# Point mutations in a nanobody directed at a HicA-related protein

The site addressed here, on a HicA-related toxin-antitoxin protein from Hyphomicrobiales, posed a mixed chemical problem. A binder had to cover nonpolar side chains on a loop and a helix while finding partners for the polar side chains and exposed backbone among them. All structures and binding outcomes described here came from computation, and none was measured.

Target sequence: MPLPGEDAGAPVPMSSKRLEKMRTNPRNDWTIEDIVKVCRDLGMNCHRPSSGSHYTVSSGFLVGALTVPYKRPIKPVYIRQLVSLADAHVRASSGGAGE

Starting nanobody: QVQLVESGGGSVQAGGSLRLSCAASGNTSSISSAGWFRQAPGKEREGVAALVTLIDTTYYADSVKGRFTVSLDNAKNTVYLQMNSLKPEDTALYYCAAGRRFSADILEYEWLFDYWGQGTQVTVSA

This is the structural model for those sequences.
């Protein structure tokens, strides 16, 4: 039984260290593996369809999906979109209440 | 299956305004992005404006920034394109599009949109 005040029953609005590096330096040599790690850290879905050249990044709390080409390096504009999606995911997971 | 119906097109003089509407019906629960594309005679269709509600972001072609505004009325399942300061170069058939995916290149990637309207004509005279 977790101690009172720990994350039992309360969402944790956490950003991964990797996500914060992406936020501050989207022009770094980011790869699809980095995106997969961010998704794992935050509990987001990152999926390669059986056909196609793009990964799909989504959240179980949100409607919609970001489509990211997996050609290296990942363009900075997609890194910024990932950051925006991750922020929305964290907000949605933190209680599901409006705002 | 989603159906999109555009309205609000017409003829105006340069400098005028028009507001296009795109009403969505059917199974809209998975739609998270909507946009406006246009095709002038003899030209390829081009993206004009789009919105992605999931990340609260709007996108505009450079040629319409500051003049056009895309917006959404969730209660009516309707996307609008407010077009101000219209120019003859804005003359085109305007299409509404909707889908569940988005991208940084949303105005360039028509394949992101699963549903398309039949278009509404906008004509701007000098």

Residues were numbered sequentially along each chain, not by an antibody scheme. At the start, CDR1 touched target V63, and CDR2 bridged the target loop around L62 and the helix around S84. CDR3 ran along target A65 to T67 and reached H54, V77, Y78 and Q81. Each mutant changed one nanobody residue in the running best and was compared with that design.

## I55L

In CDR2, I55 lay against S84 and L85 of the target helix. Its leucine mutant was predicted to bind more tightly and became the running best. L55 kept only S84, and binder L54 lost target G64 and L85, but binder F102 reached target G64 and binder D105 formed a salt bridge with target K75. Moving the side-chain branch may have let CDR3 settle more favorably.

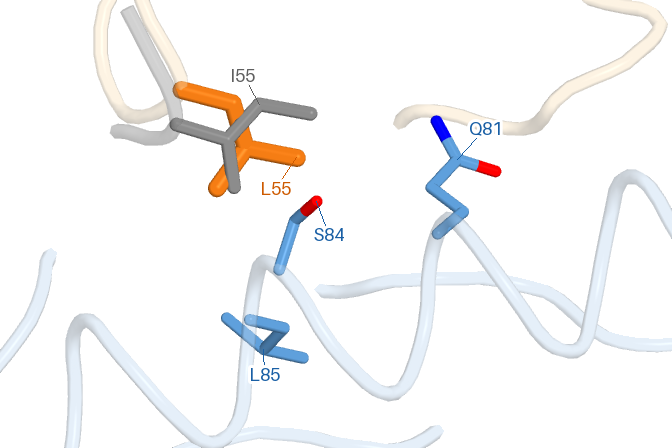
I55L beside target Q81, S84 and L85, with the old side chain in gray, the new one in orange and target residues in blue. The close-ups each come from a single predicted structure, whose polar contacts are dashed; the discussion ignores those that don't recur across predictions.

## L54V

The adjacent L54, now resting only on target L62, was shortened to valine. Predicted affinity increased, and the mutation was carried forward. V54 held the same contact while binder L55 gained target L85, suggesting that the smaller residue gave its neighbor room to pack.

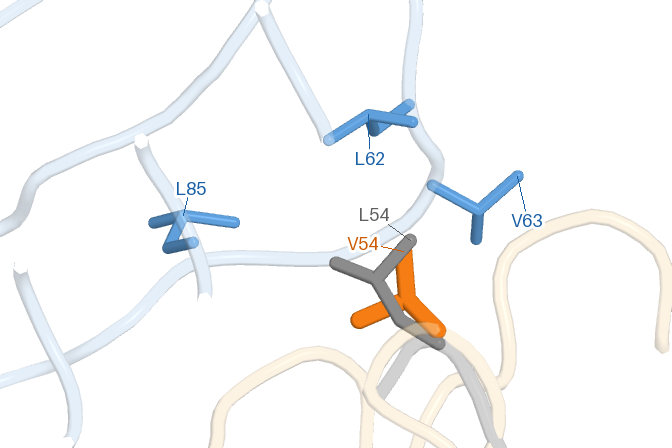
L54V with target L62, V63 and L85.

## F102L

Leucine replaced F102 of CDR3, which contacted target G64, A65, L66, Q81 and L85 and paired its backbone with that of target A65 and T67. The mutant scored far below the running best. No reliable complex emerged, but leucine probably could not fill the space occupied by the broad, flat ring.

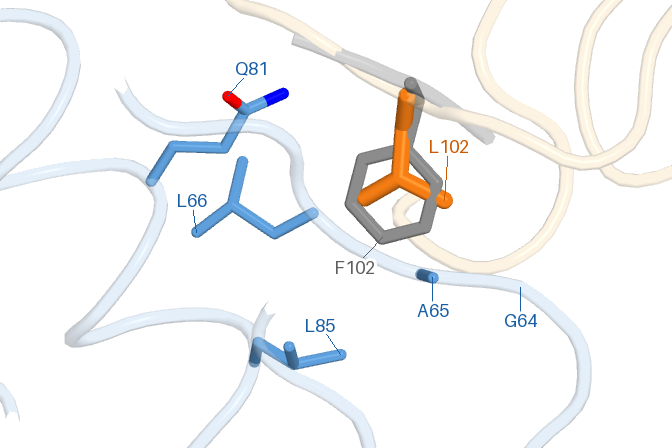
F102L among target G64, A65, L66, Q81 and L85.

## Y59Q

Y59 of CDR2, hydrogen-bonded to target Q81, was changed to glutamine. Predicted affinity was essentially unchanged, and tyrosine stayed. Q59 only grazed Q81 and binder W111 lost target T67, so neither original contact appeared decisive.

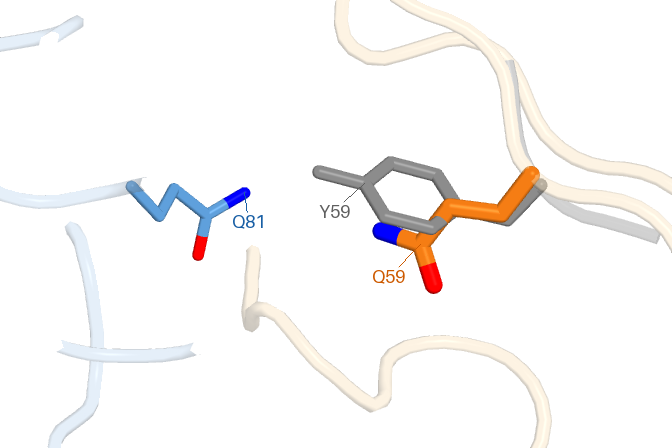
Y59Q next to target Q81.

## S29V

In CDR1, S29 lay just within reach of target V63 and was mutated to valine. The mutant scored about level with the running best and was not kept. V29 remained at the margin, probably too distant to bury its added nonpolar surface.

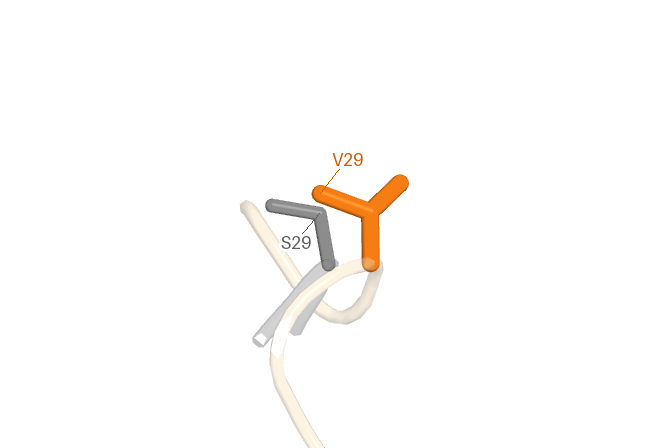
S29V, with no target residue near enough to draw.

## S29A

The same serine, at the fringe of target V63, was changed to alanine. Little change in affinity was predicted, and serine was retained. The contact stayed faint, implying that the hydroxyl contributed little.

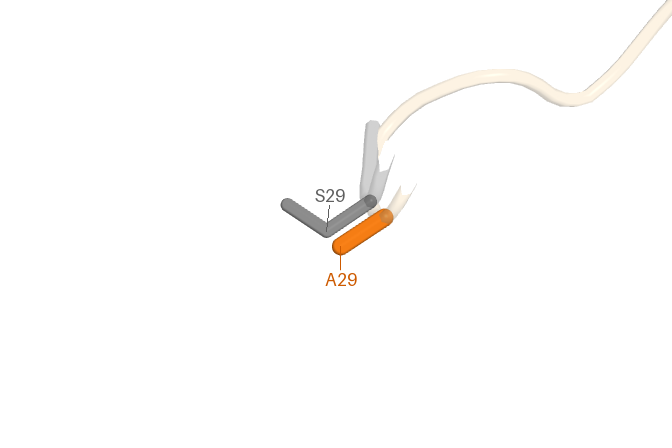
S29A, with no target residue within drawing range.

## V54Y

Tyrosine was substituted for V54, the CDR2 residue against target L62. This mutant was predicted to bind far more weakly and was discarded. Y54 kept L62, added target V63 and L85, and hydrogen-bonded to the V63 backbone, yet binder F102 lost target G64. Together with L54V, this suggested that bulk here disturbed neighboring packing, whatever contacts it added.

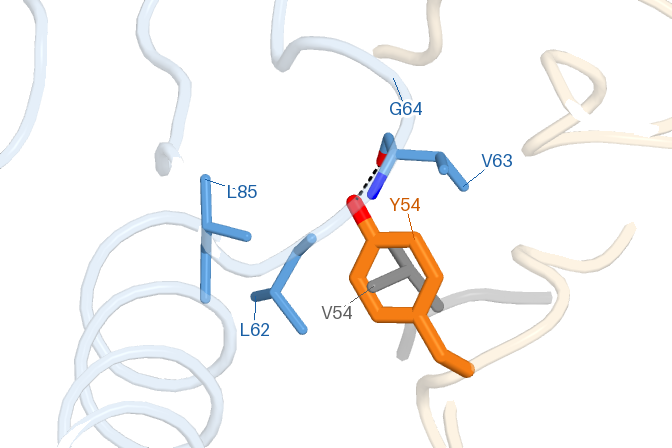
V54Y with target L62, V63, G64 and L85.

## Y59F

This CDR2 mutation removed the hydroxyl of Y59, a hydrogen-bond partner of target Q81. Predicted affinity held roughly steady, and the running best stood. F59 made only glancing contact with Q81. As with glutamine, the bond seemed dispensable, perhaps because water could replace it.

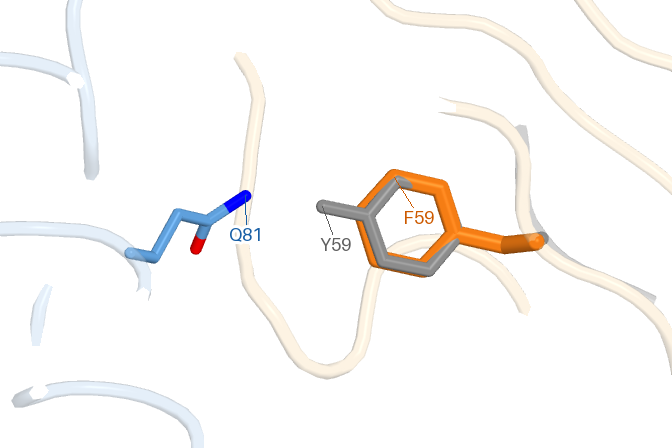
Y59F next to target Q81.

## R100L

R100 of CDR3, whose backbone bonded to that of target A65, was replaced by leucine. The mutation was expected to have little effect on affinity and was not adopted. L100 made the same bond, consistent with an interaction that did not need the arginine side chain.

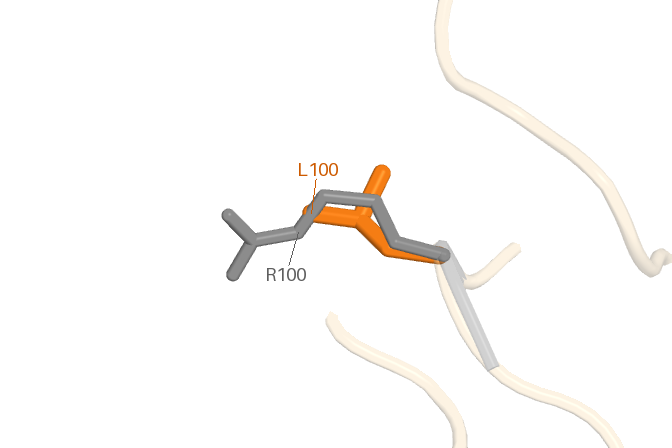
R100L, with no target residue close enough to show.

## L112F

Further along CDR3, L112 rested on target T67 and was enlarged to phenylalanine. Predicted affinity decreased, so leucine stayed. F112 still touched T67, and binder S103 gained a bond to the T67 backbone but lost its bond to target Y78. Binder F102 and W111 also lost target Q81 and T67, respectively. The ring may have shifted the surrounding loop.

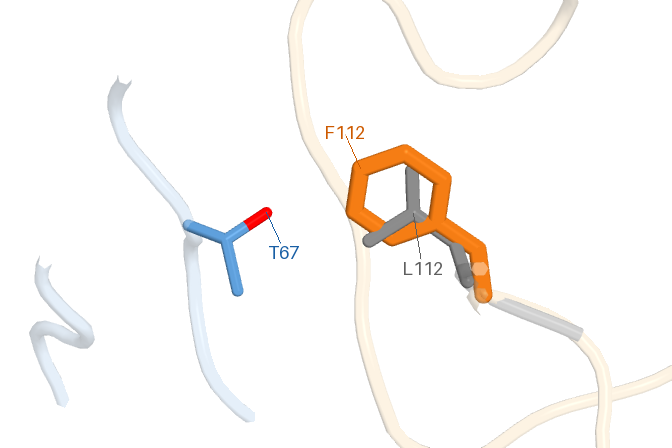
L112F beside target T67.

## R101K

Lysine replaced R101, a CDR3 residue that lightly brushed target A65 and T67. The mutant scored about the same as the running best, which was left in place. K101 packed against T67, but this charge-preserving exchange apparently brought no net benefit.

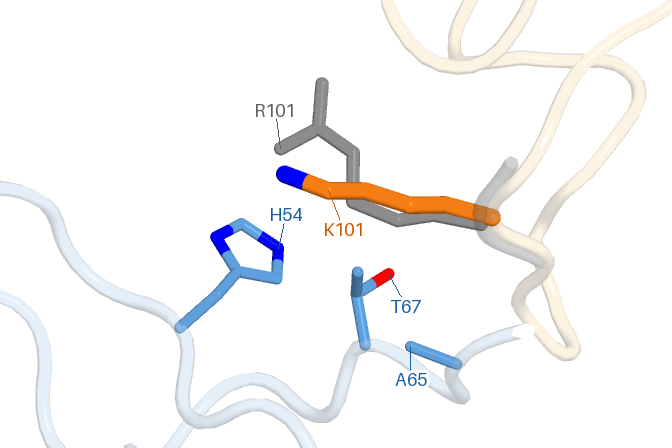
R101K with target H54, A65 and T67.

## A104W

A104 of CDR3 sat against target V77 and Y78, with its backbone bonded to target Q81. Mutation to tryptophan was expected to reduce affinity greatly and was rejected. The nanobody could not be placed with confidence, plausibly because the indole was too large to fit against the helix.

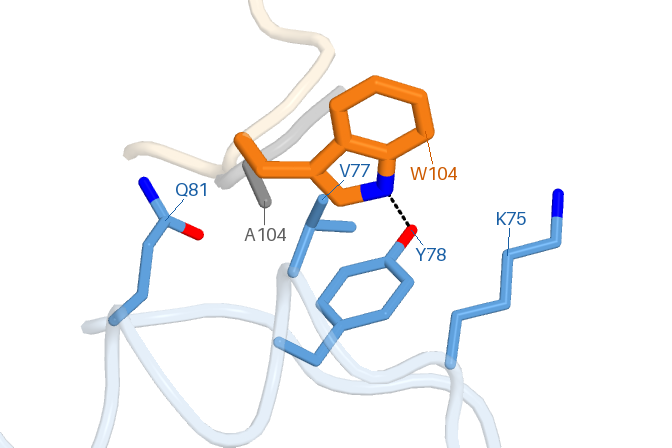
A104W with target K75, V77, Y78 and Q81.

## S103L

Leucine was introduced at S103 of CDR3, which hydrogen-bonded to target Y78 and, through its backbone, to target Q81. Predicted affinity decreased sharply, and serine was kept. L103 contacted target T67 and Y78 without those bonds. Binder L55 gained target Q81, whereas binder F102 lost target L85 and binder W111 lost target T67. Either the missing hydroxyl or the added bulk could have been responsible.

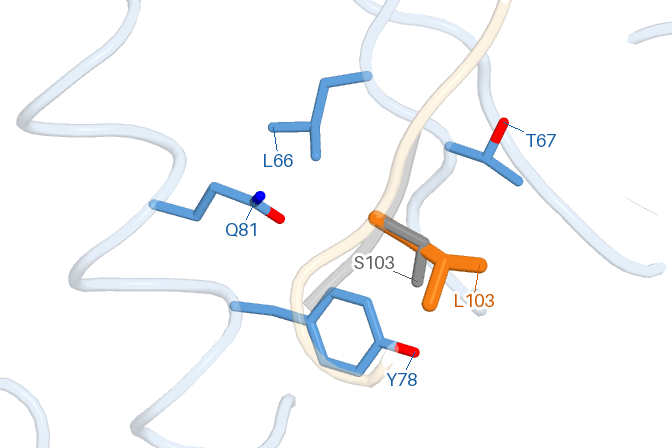
S103L among target L66, T67, Y78 and Q81.

## A104P

A104, with its packing against target V77 and Y78 and its backbone bond to target Q81, was changed to proline. The mutant was predicted to bind far more tightly and became the running best. P104, lacking an amide hydrogen, gave up the bond but packed against V77, Y78 and Q81, and binder L55 also reached Q81. Unlike tryptophan, the compact ring probably fitted the helix surface, and it may have stiffened CDR3 in its bound shape.

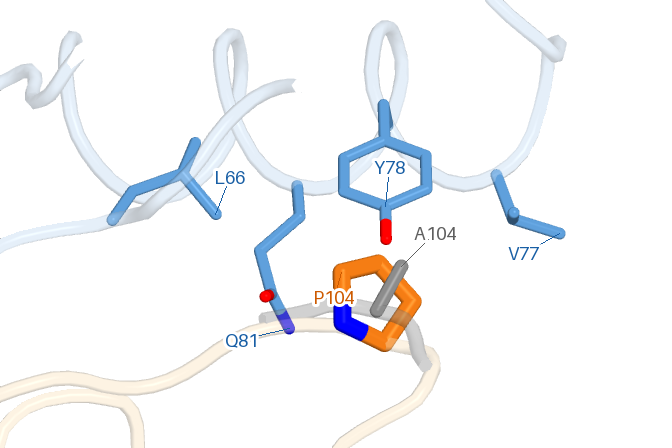
A104P with target L66, V77, Y78 and Q81.

## S32L

S32 of CDR1 lay directly against target V63 and was mutated to leucine. The mutant scored far below the running best and was dropped. Its binding geometry was too uncertain to assign contacts, although crowding against the target loop was a plausible cause.

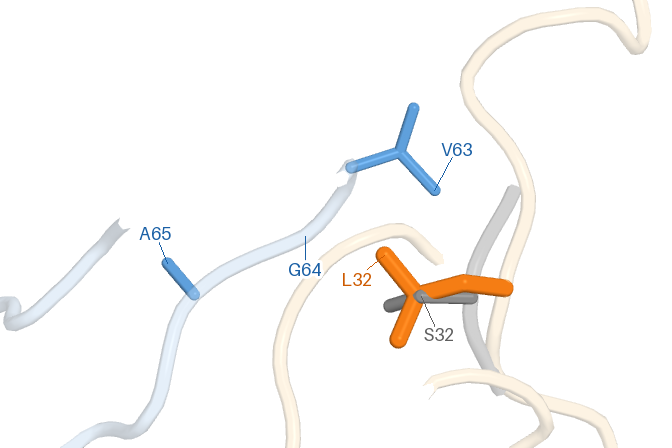
S32L beside target V63, G64 and A65.

## F102D

Aspartate replaced F102, whose CDR3 position still spanned target G64, A65, L66, Q81 and L85, with backbone bonds to target A65 and T67. A large decrease in affinity was predicted, and phenylalanine remained. No dependable arrangement of the complex was found. Loss of the ring, as in F102L, was probably compounded by placing a charge among nonpolar groups.

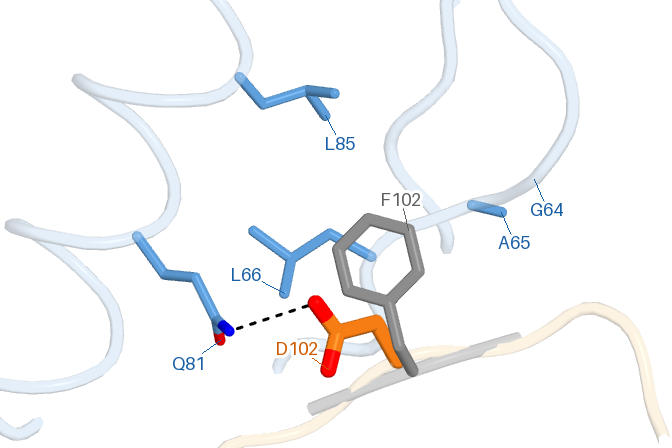
F102D among target G64, A65, L66, Q81 and L85.

## S30Q

S30 of CDR1, which skimmed target V63, was lengthened to glutamine. Predicted affinity hardly moved, and the mutation was set aside. Q30 remained peripheral, its extra length presumably accommodated by solvent.

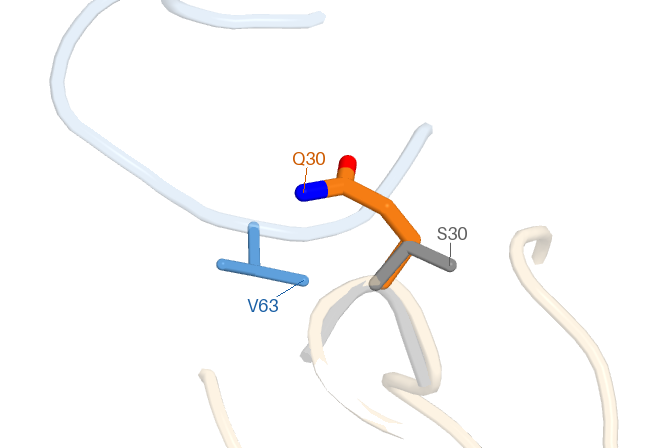
S30Q near target V63.

## S32Q

Glutamine replaced S32, the CDR1 residue seated on target V63. This mutant was predicted to bind much more weakly and was not retained. Q32 touched target G64 as well as V63, so the contacts alone did not explain the loss. Since polar glutamine and nonpolar leucine both fared badly, size was the likelier constraint.

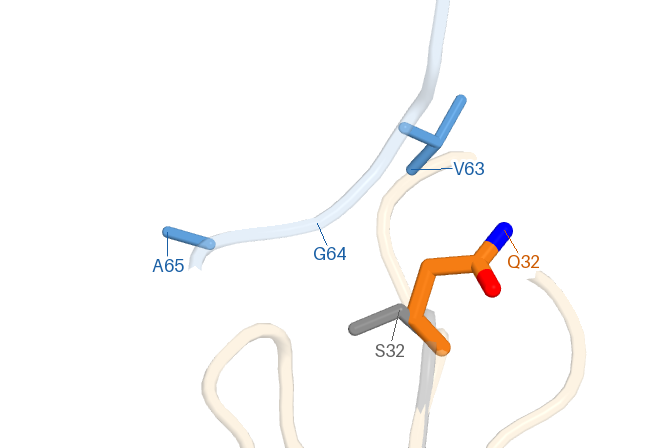
S32Q beside target V63, G64 and A65.

## L54V, I55L and A104P combined

The best design overall carried L54V, I55L and A104P. It scored far above the starting nanobody, and its interface was predicted with confidence.

Final nanobody: QVQLVESGGGSVQAGGSLRLSCAASGNTSSISSAGWFRQAPGKEREGVAALVTVLDTTYYADSVKGRFTVSLDNAKNTVYLQMNSLKPEDTALYYCAAGRRFSPDILEYEWLFDYWGQGTQVTVSA

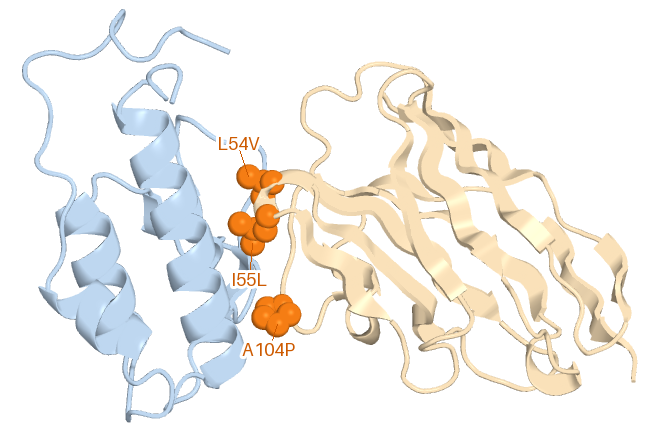
The whole final complex, with the target in pale blue, the nanobody in pale orange and the side chains changed by L54V, I55L and A104P as orange spheres.

The predictions favored an interface carried by CDR3, with its backbone paired to target A65 and T67 and the aromatic F102 lying between the target's loop, strand and helix. Against target V77, Y78 and Q81, they favored a small hydrogen-bonding serine at binder position 103 and a compact, rigid proline at 104. Binder D105 paired with target K75 and Y78, and binder W111 covered target H54 and T67, although neither was varied. Around this core, the preferred binder residues were a small serine at 32, a short nonpolar valine at 54, and leucine at 55 and 112.

Binder positions 29, 30, 59, 100 and 101 tolerated the mutations tried but offered no predicted gain. The changes to avoid were removing the ring at 102 and placing bulky side chains at 32, 54, 103 or 104, or an aromatic ring at 112, even where a larger residue made new contacts.